# Fitting an antibody to a bacterial SMI1/KNR4 family protein

This site mixes acidic side chains, a histidine, aromatic rings and glycine-rich loop backbone. A binder must find partners for the polar groups it covers while fitting closely against residues that offer little side chain to hold. Here the binder is an antibody Fv with a heavy chain (HC) and a light chain (LC), each numbered sequentially.

Target: MIPTYWRNFITVNDIIGCDFEVSEEDDLSQLGADMRIMSIEQCISEATECYPGIVALKEGYVPVAMCLAGSGDYYYIKTTEGENGSLYRVYHDAVDGNHIASSGIEKVLNRYVSLL

Starting binder: VH: EVQLQESGPSLVKPSQTLSLTCSVTGDSITLHYWSWIRKFPGNKLEYMGYINHHGDAGYHPSLKSRISITRDTSKNQYYLQLNSVTTEDTATYYCASDNGNVWGAGTTVTVSS VL: DIVLTQSPATLSVTPGDSVSLSCRASQSVRSALHWYQQKSHESPRLLIKYASVLMSGIPSRFSGSGSGTDFTLSINSVETEDFGMYFCQQSASFPKTFGGGTKLEIK

The two are predicted to dock like this:
Amino acid sequence: MIPTYWRNFITVNDIIGCDFEVSEEDDLSQLGADMRIMSIEQCISEATECYPGIVALKEGYVPVAMCLAGSGDYYYIKTTEGENGSLYRVYHDAVDGNHIASSGIEKVLNRYVSLL
Amino acid sequence: EVQLQESGPSLVKPSQTLSLTCSVTGDSITLHYWSWIRKFPGNKLEYMGYINHHGDAGYHPSLKSRISITRDTSKNQYYLQLNSVTTEDTATYYCASDNGNVWGAGTTVTVSS
Amino acid sequence: DIVLTQSPATLSVTPGDSVSLSCRASQSVRSALHWYQQKSHESPRLLIKYASVLMSGIPSRFSGSGSGTDFTLSINSVETEDFGMYFCQQSASFPKTFGGGTKLEIK
């Protein structure tokens, strides 16, 4: 569920519970991002016990960081993209039943490793 | 079928605390984000804030110093508390799913001496 | 906060007319712009999500378009049940904000 390359990324860099900020200029969506890296247990809970995670998981997106910016829109990776993959914002209000609008998922960084 | 119903006082005196309850049926409040929205006289809508499935809340910056949104998962209810009200807080208050799909009927609150 | 400016404030029409309602954002909301209808003594009803996605149960005479800062709600052949208030709402930037509304009324 949570890919090994992400588990390695957060463990090797010792970033579980650490805060990261992406400026409006660097955020591809131009909103700016403010996040805290979740533990694996938190990622699994977010992906399986509530929305939007339940729906996002069906699309291959897994939550990896909570939002500190006030909007409550958490940050995700797409598991099919692998270790060179992007970081995304998933809007929690884009869920309608068993679907999430494609415009409700926006890229923040081309490579999530750029957080470092 | 998800349904929401507001309850609370219709009249509150200035400087007091406004407290409202949203009762949710048909789904667990721990699955979704839930919000409070109010409509002022003159048809102006204001998004006040949300509570998420972890009990974390986010608030409109203009209200942040006096608003609290909380929940009781055993009753499947969430709550609005607005401290130090003035006549400018007179409005119809709605609870809603934060995705906008389901709204309560609304409750009109007048703040007056 | 992102300000949403709706125009016109009031639109008086005869049933059967086709109309367009405008919503302009003070900065880009990309496609995170939604439309609500509110009739007298009712709660808001979500019509269109993400600029152009028609919600289930909403008549096909309603449509939405736009992205960035300029958005339009169109009603093809207004029916008597369509009279009321229309609000746009953005969810791109917190806090979420609503436009001032357009009143659609019978001429």

All structures and binding effects below are computed predictions, not measurements. Each variant adds one mutation to the parent, the best design so far.

## Target residues 91–96 and their surroundings

HC D98, in CDR-H3, lies against target H92 and hydrogen-bonds to it. Would HC D98N hurt the binder's grip?

Prediction: Yes, it would weaken binding greatly. Asparagine keeps both interactions, so the contacts here do not explain the drop. The missing negative charge is a plausible cause, since a carboxylate can be a stronger partner for histidine than an amide.

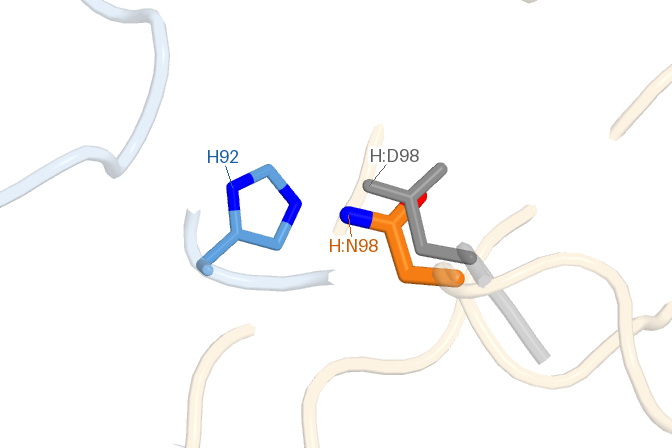
HC D98N beside target H92, with the old side chain gray, the new one orange and the target blue. Dashes in these pictures mark polar contacts in a single prediction; some don't hold up in repeat predictions, and the text doesn't count them.

HC N101, also in CDR-H3, hydrogen-bonds to target D96. What's the binding verdict on HC N101Q?

Prediction: Indifferent, with no real change. The longer glutamine loses the bond and only grazes target V95 and D96, suggesting that this bond contributes little.

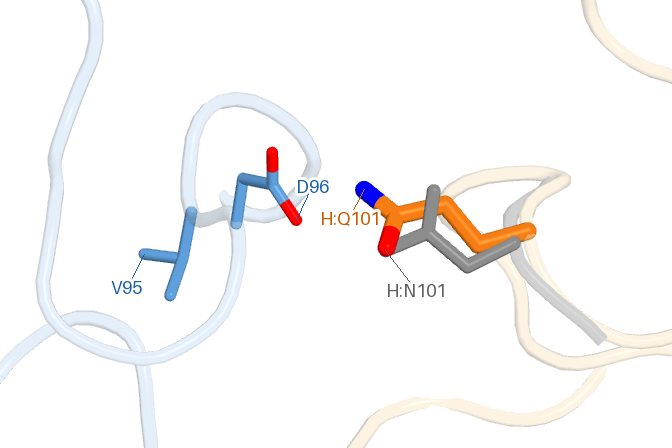
HC N101Q with target V95 and D96.

LC Y50, in CDR-L2, hydrogen-bonds to target D93 and covers A94, A101, S103 and G104. If LC Y50V were adopted, would it be worth keeping?

Prediction: Not especially; binding barely changes. Valine gives up the bond and merely brushes target A101 and S103. The contacts do not explain why so much can be lost so cheaply.

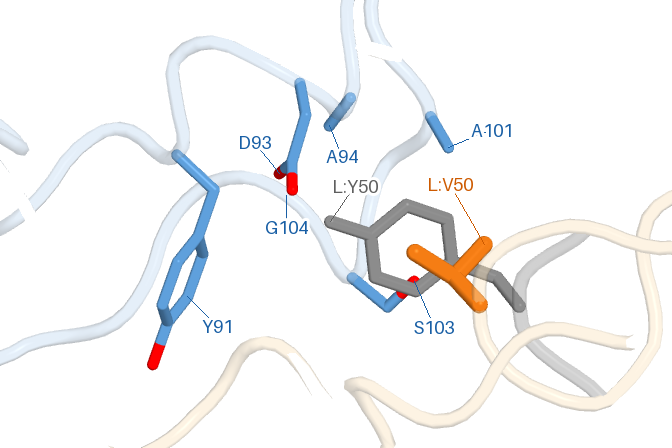
LC Y50V with target D93, A94, A101, S103 and G104.

LC R30, in CDR-L1, forms a salt bridge with target E106, hydrogen-bonds to Y91 and the S29 backbone, and rests against L31. Would the binder bind better or worse after LC R30Y?

Prediction: Worse. Tyrosine still reaches target S29 and E106 but loses the salt bridge, the Y91 bond and the L31 contact. Charge pairing probably matters most, because the Y91 bond also disappears in variants predicted to bind as well as their parent.

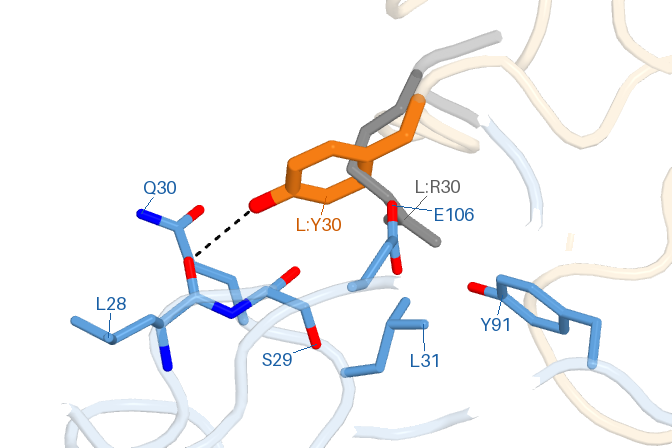
LC R30Y with target S29, L31, Y91 and E106.

LC S91, in CDR-L3, sits at the edge of contact with target Y91 and D93. Is LC S91Y likely to strengthen binding?

Prediction: No, it probably weakens it greatly. The variant cannot be placed reliably on the target, so its contacts are unknown. The ring may be too large for the space serine occupies.

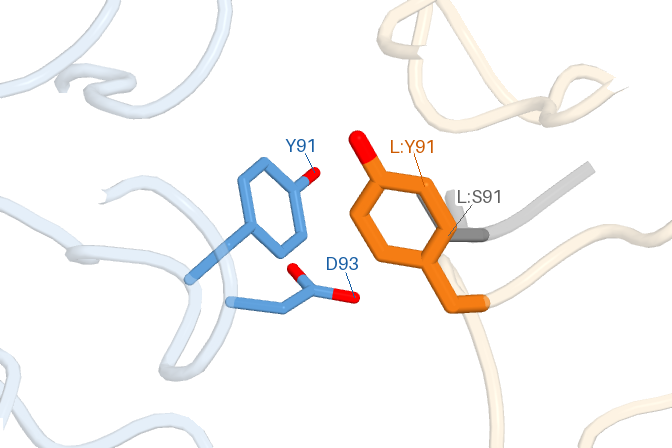
LC S91Y with target Y91 and D93.

HC N99, in CDR-H3, leans on target D93 and hydrogen-bonds to the V95 backbone. Is HC N99T an upgrade over the parent?

Prediction: Yes, binding improves, and this variant becomes the parent. Threonine stays against target D93 but drops the V95 bond, and LC R30 loses its bonds to S29 and Y91. The contacts do not account for the gain, though a branched side chain might steady the loop.

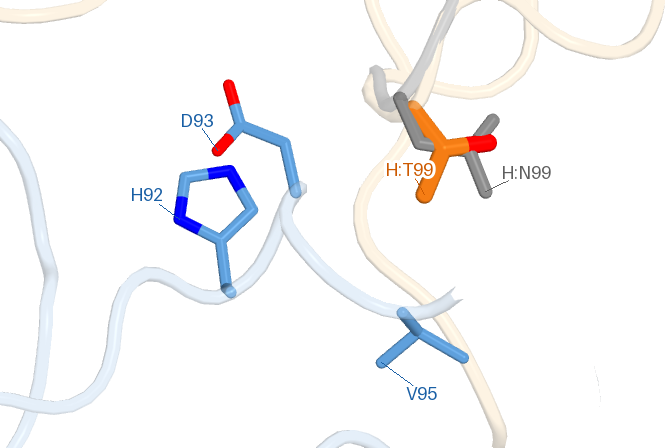
HC N99T with target H92, D93 and V95.

## The target loops at Y51 and G70

HC L31, in CDR-H1, rests against target Y51, and their backbones share a hydrogen bond. Would HC L31R loosen the binder's hold?

Prediction: No, binding should hold steady, and the parent stays. Arginine preserves both interactions. A backbone bond needs no particular side chain, and arginine's aliphatic stem can plausibly stand in for leucine.

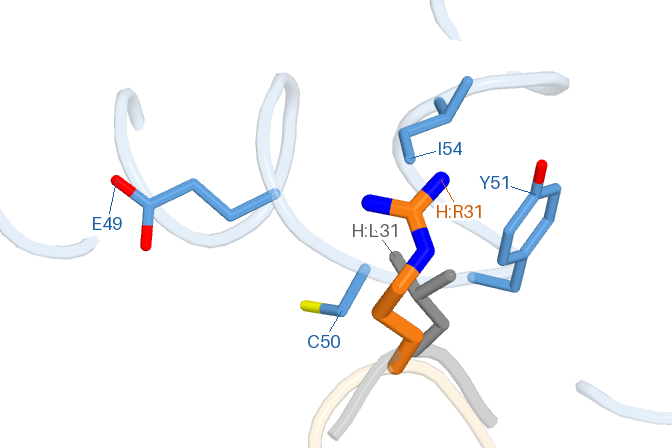
HC L31R with target E49, C50, Y51 and I54.

HC G58, in CDR-H2, only skims target G70. What's the verdict on HC G58S?

Prediction: Favorable, with stronger binding, so it joins HC N99T in the parent. Serine is still scarcely in contact with target G70. Elsewhere, HC Y33 regains contact with target G72, HC H53 meets Y74, and LC K49 bonds to the V95 backbone. The benefit may be indirect, through a less flexible loop that seats its neighbors better.

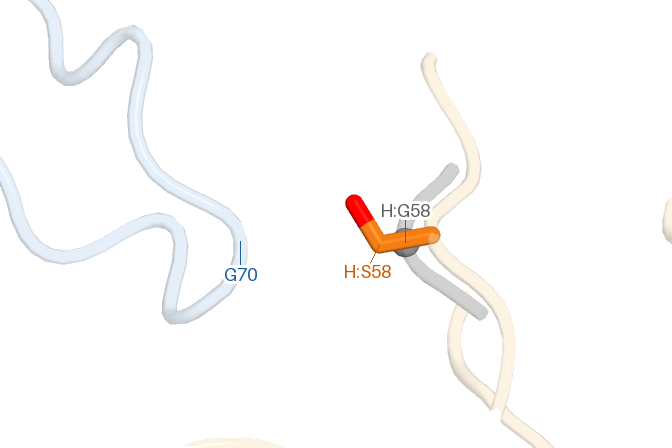
HC G58S near target G70.

## The patch around target S103

In this parent, LC Y50 still bonds to target D93 and spans A94, A101, S103 and G104. If LC Y50I were adopted, would it be worth keeping?

Prediction: No, binding declines. Isoleucine retains contact with target A94 and S103 but loses the D93 bond. Valine also lost that bond without a predicted penalty, so the bond alone is no explanation. Side-chain shape or the changed parent may make the difference.

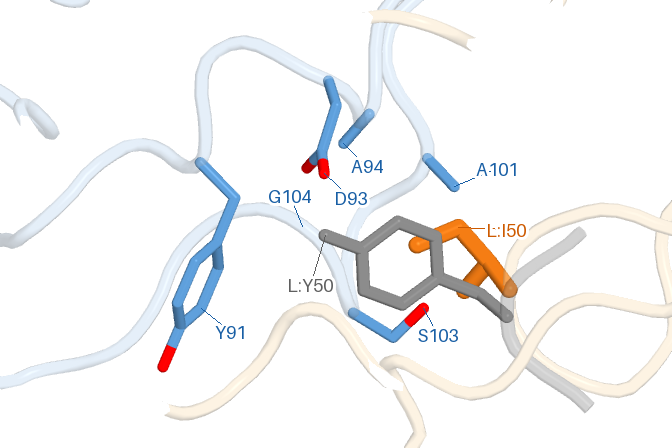
LC Y50I with target D93, A94, A101, S103 and G104.

LC S31, in CDR-L1, hardly reaches target S103. Would the binder bind better or worse after LC S31Q?

Prediction: Better, and the mutation is carried forward. Glutamine settles against target S103, LC R30 recovers its bond to the S29 backbone, and LC Y50 gains contact with Y91. The longer polar side chain likely closes a gap at the rim.

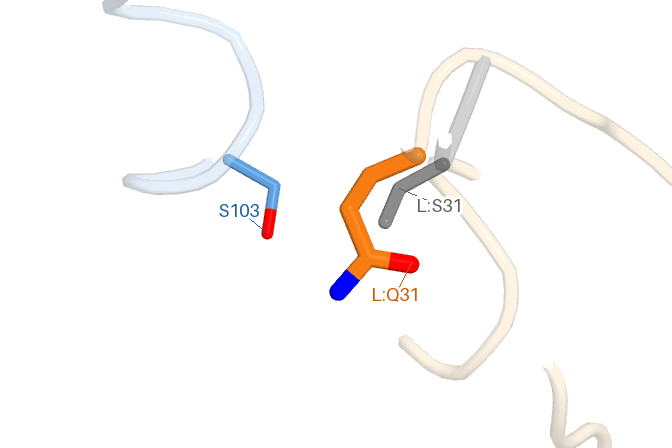
LC S31Q with target S103.

## Target Y51 and the G70–G72 loop

HC H32, in CDR-H1, lies against target Y51. Is HC H32S likely to strengthen binding?

Prediction: No, it probably weakens it. Serine makes only faint contact with target Y51, apparently too small to replace the histidine ring's surface.

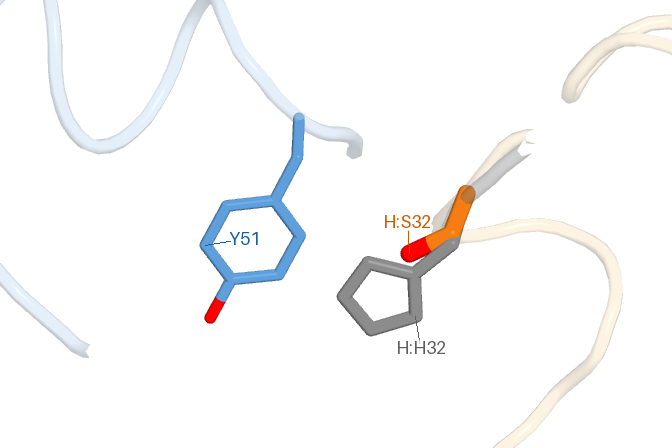
HC H32S with target Y51.

LC F94, in CDR-L3, covers target G70 and S71. Is LC F94H an upgrade over the parent?

Prediction: No, it's a sideways move, and phenylalanine stays. Histidine remains against target G70 and bonds to its backbone but loses S71. The polar gain may offset the lost packing.

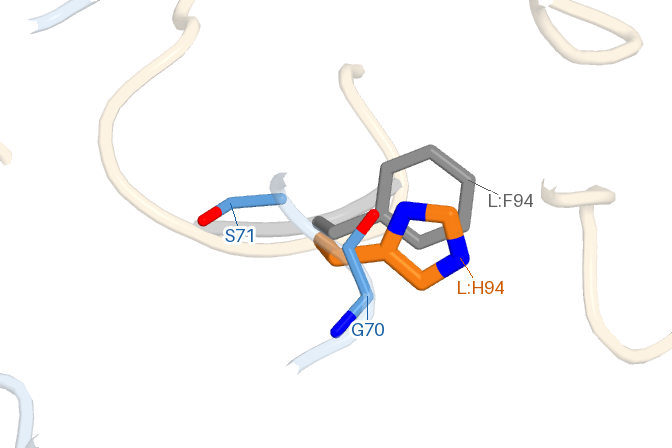
LC F94H with target G70 and S71.

HC Y33, in CDR-H1, fits against target G72 and H92 and hydrogen-bonds to the G72 backbone. Would HC Y33K hurt the binder's grip?

Prediction: Yes, it would weaken binding greatly. Lysine touches both target residues but loses the bond, and HC H53 loses contact with target Y74. A flexible, positively charged chain seems a poor substitute for a ring beside histidine.

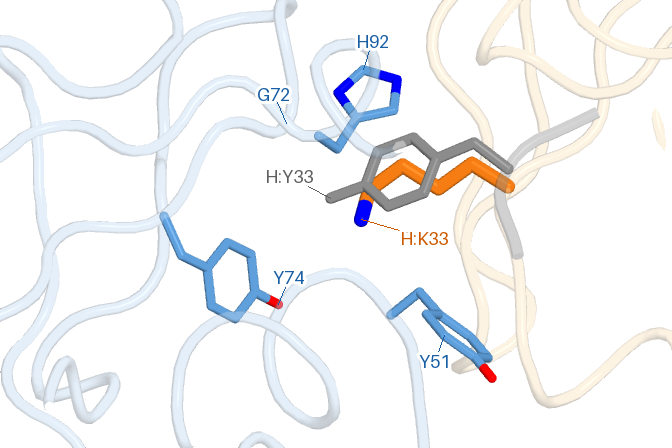
HC Y33K with target Y51, G72, Y74 and H92.

With HC Y33 again spanning target G72 and H92 in the parent, what's the verdict on HC Y33I?

Prediction: Unfavorable, with much weaker binding. Isoleucine keeps only the contact with target H92, while HC H53 trades E46 and Y74 for a bond to the Y51 backbone. Hydrophobic bulk without a hydrogen-bond donor appears insufficient.

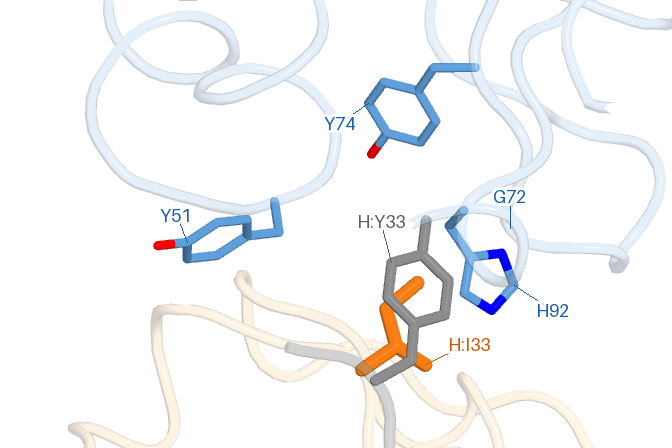
HC Y33I with target Y51, G72, Y74 and H92.

If HC Y33Q replaced that same tyrosine at target G72 and H92, would it be worth keeping?

Prediction: No, binding declines, though less than with lysine or isoleucine. Glutamine keeps the target G72 backbone bond and the H92 contact but loses the close packing against G72. Together, these variants suggest that both the bond and the ring count.

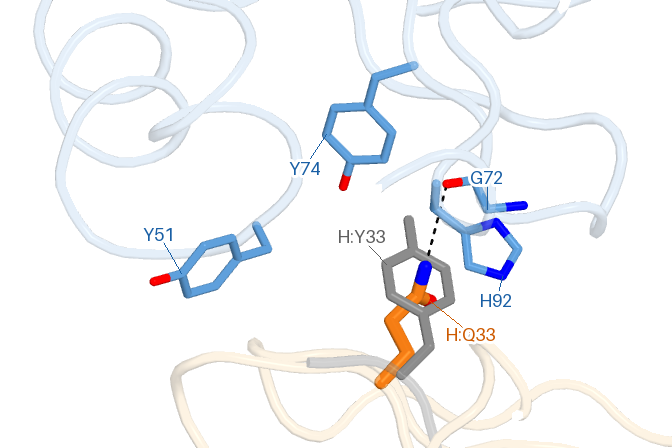
HC Y33Q with target Y51, G72, Y74 and H92.

## What the target asks of a binder

The best design combines HC G58S, HC N99T and LC S31Q. Its modeled interface is confident, and it is predicted to bind far better than the starting antibody.

Final binder: VH: EVQLQESGPSLVKPSQTLSLTCSVTGDSITLHYWSWIRKFPGNKLEYMGYINHHGDASYHPSLKSRISITRDTSKNQYYLQLNSVTTEDTATYYCASDTGNVWGAGTTVTVSS VL: DIVLTQSPATLSVTPGDSVSLSCRASQSVRQALHWYQQKSHESPRLLIKYASVLMSGIPSRFSGSGSGTDFTLSINSVETEDFGMYFCQQSASFPKTFGGGTKLEIK

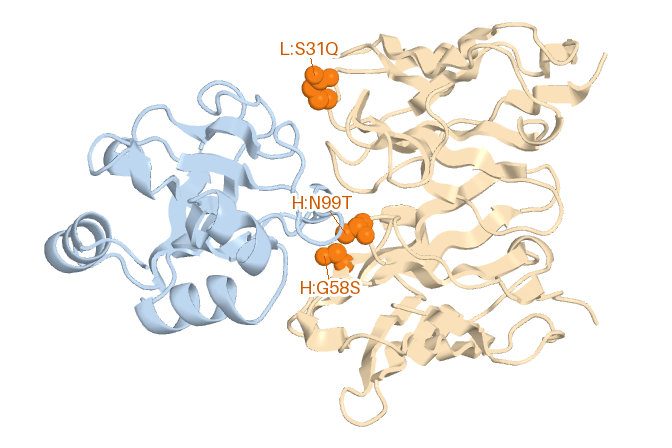
The final complex, with the target pale blue, the binder pale orange and the mutated side chains as orange spheres.

The predictions favor tyrosine at HC 33 to bridge target G72 and H92, aspartate at HC 98 beside H92, histidine's ring at HC 32 against Y51, and arginine at LC 30 opposite E106. Around these, they favor threonine at HC 99, serine at HC 58 and glutamine at LC 31. HC Y50 bonds to the target's glycine loop, HC H53 and H54 to E46, and LC K49 and K96 to D93, but their importance is untested.

HC 31, HC 101 and LC 94 tolerate the replacements tried, while tyrosine is the safer choice at LC 50. The predictions argue against neutralizing HC D98 or LC R30, removing the rings at HC 32 and 33, or putting a bulky residue at LC 91, where the final design's serine hydrogen-bonds to target D93.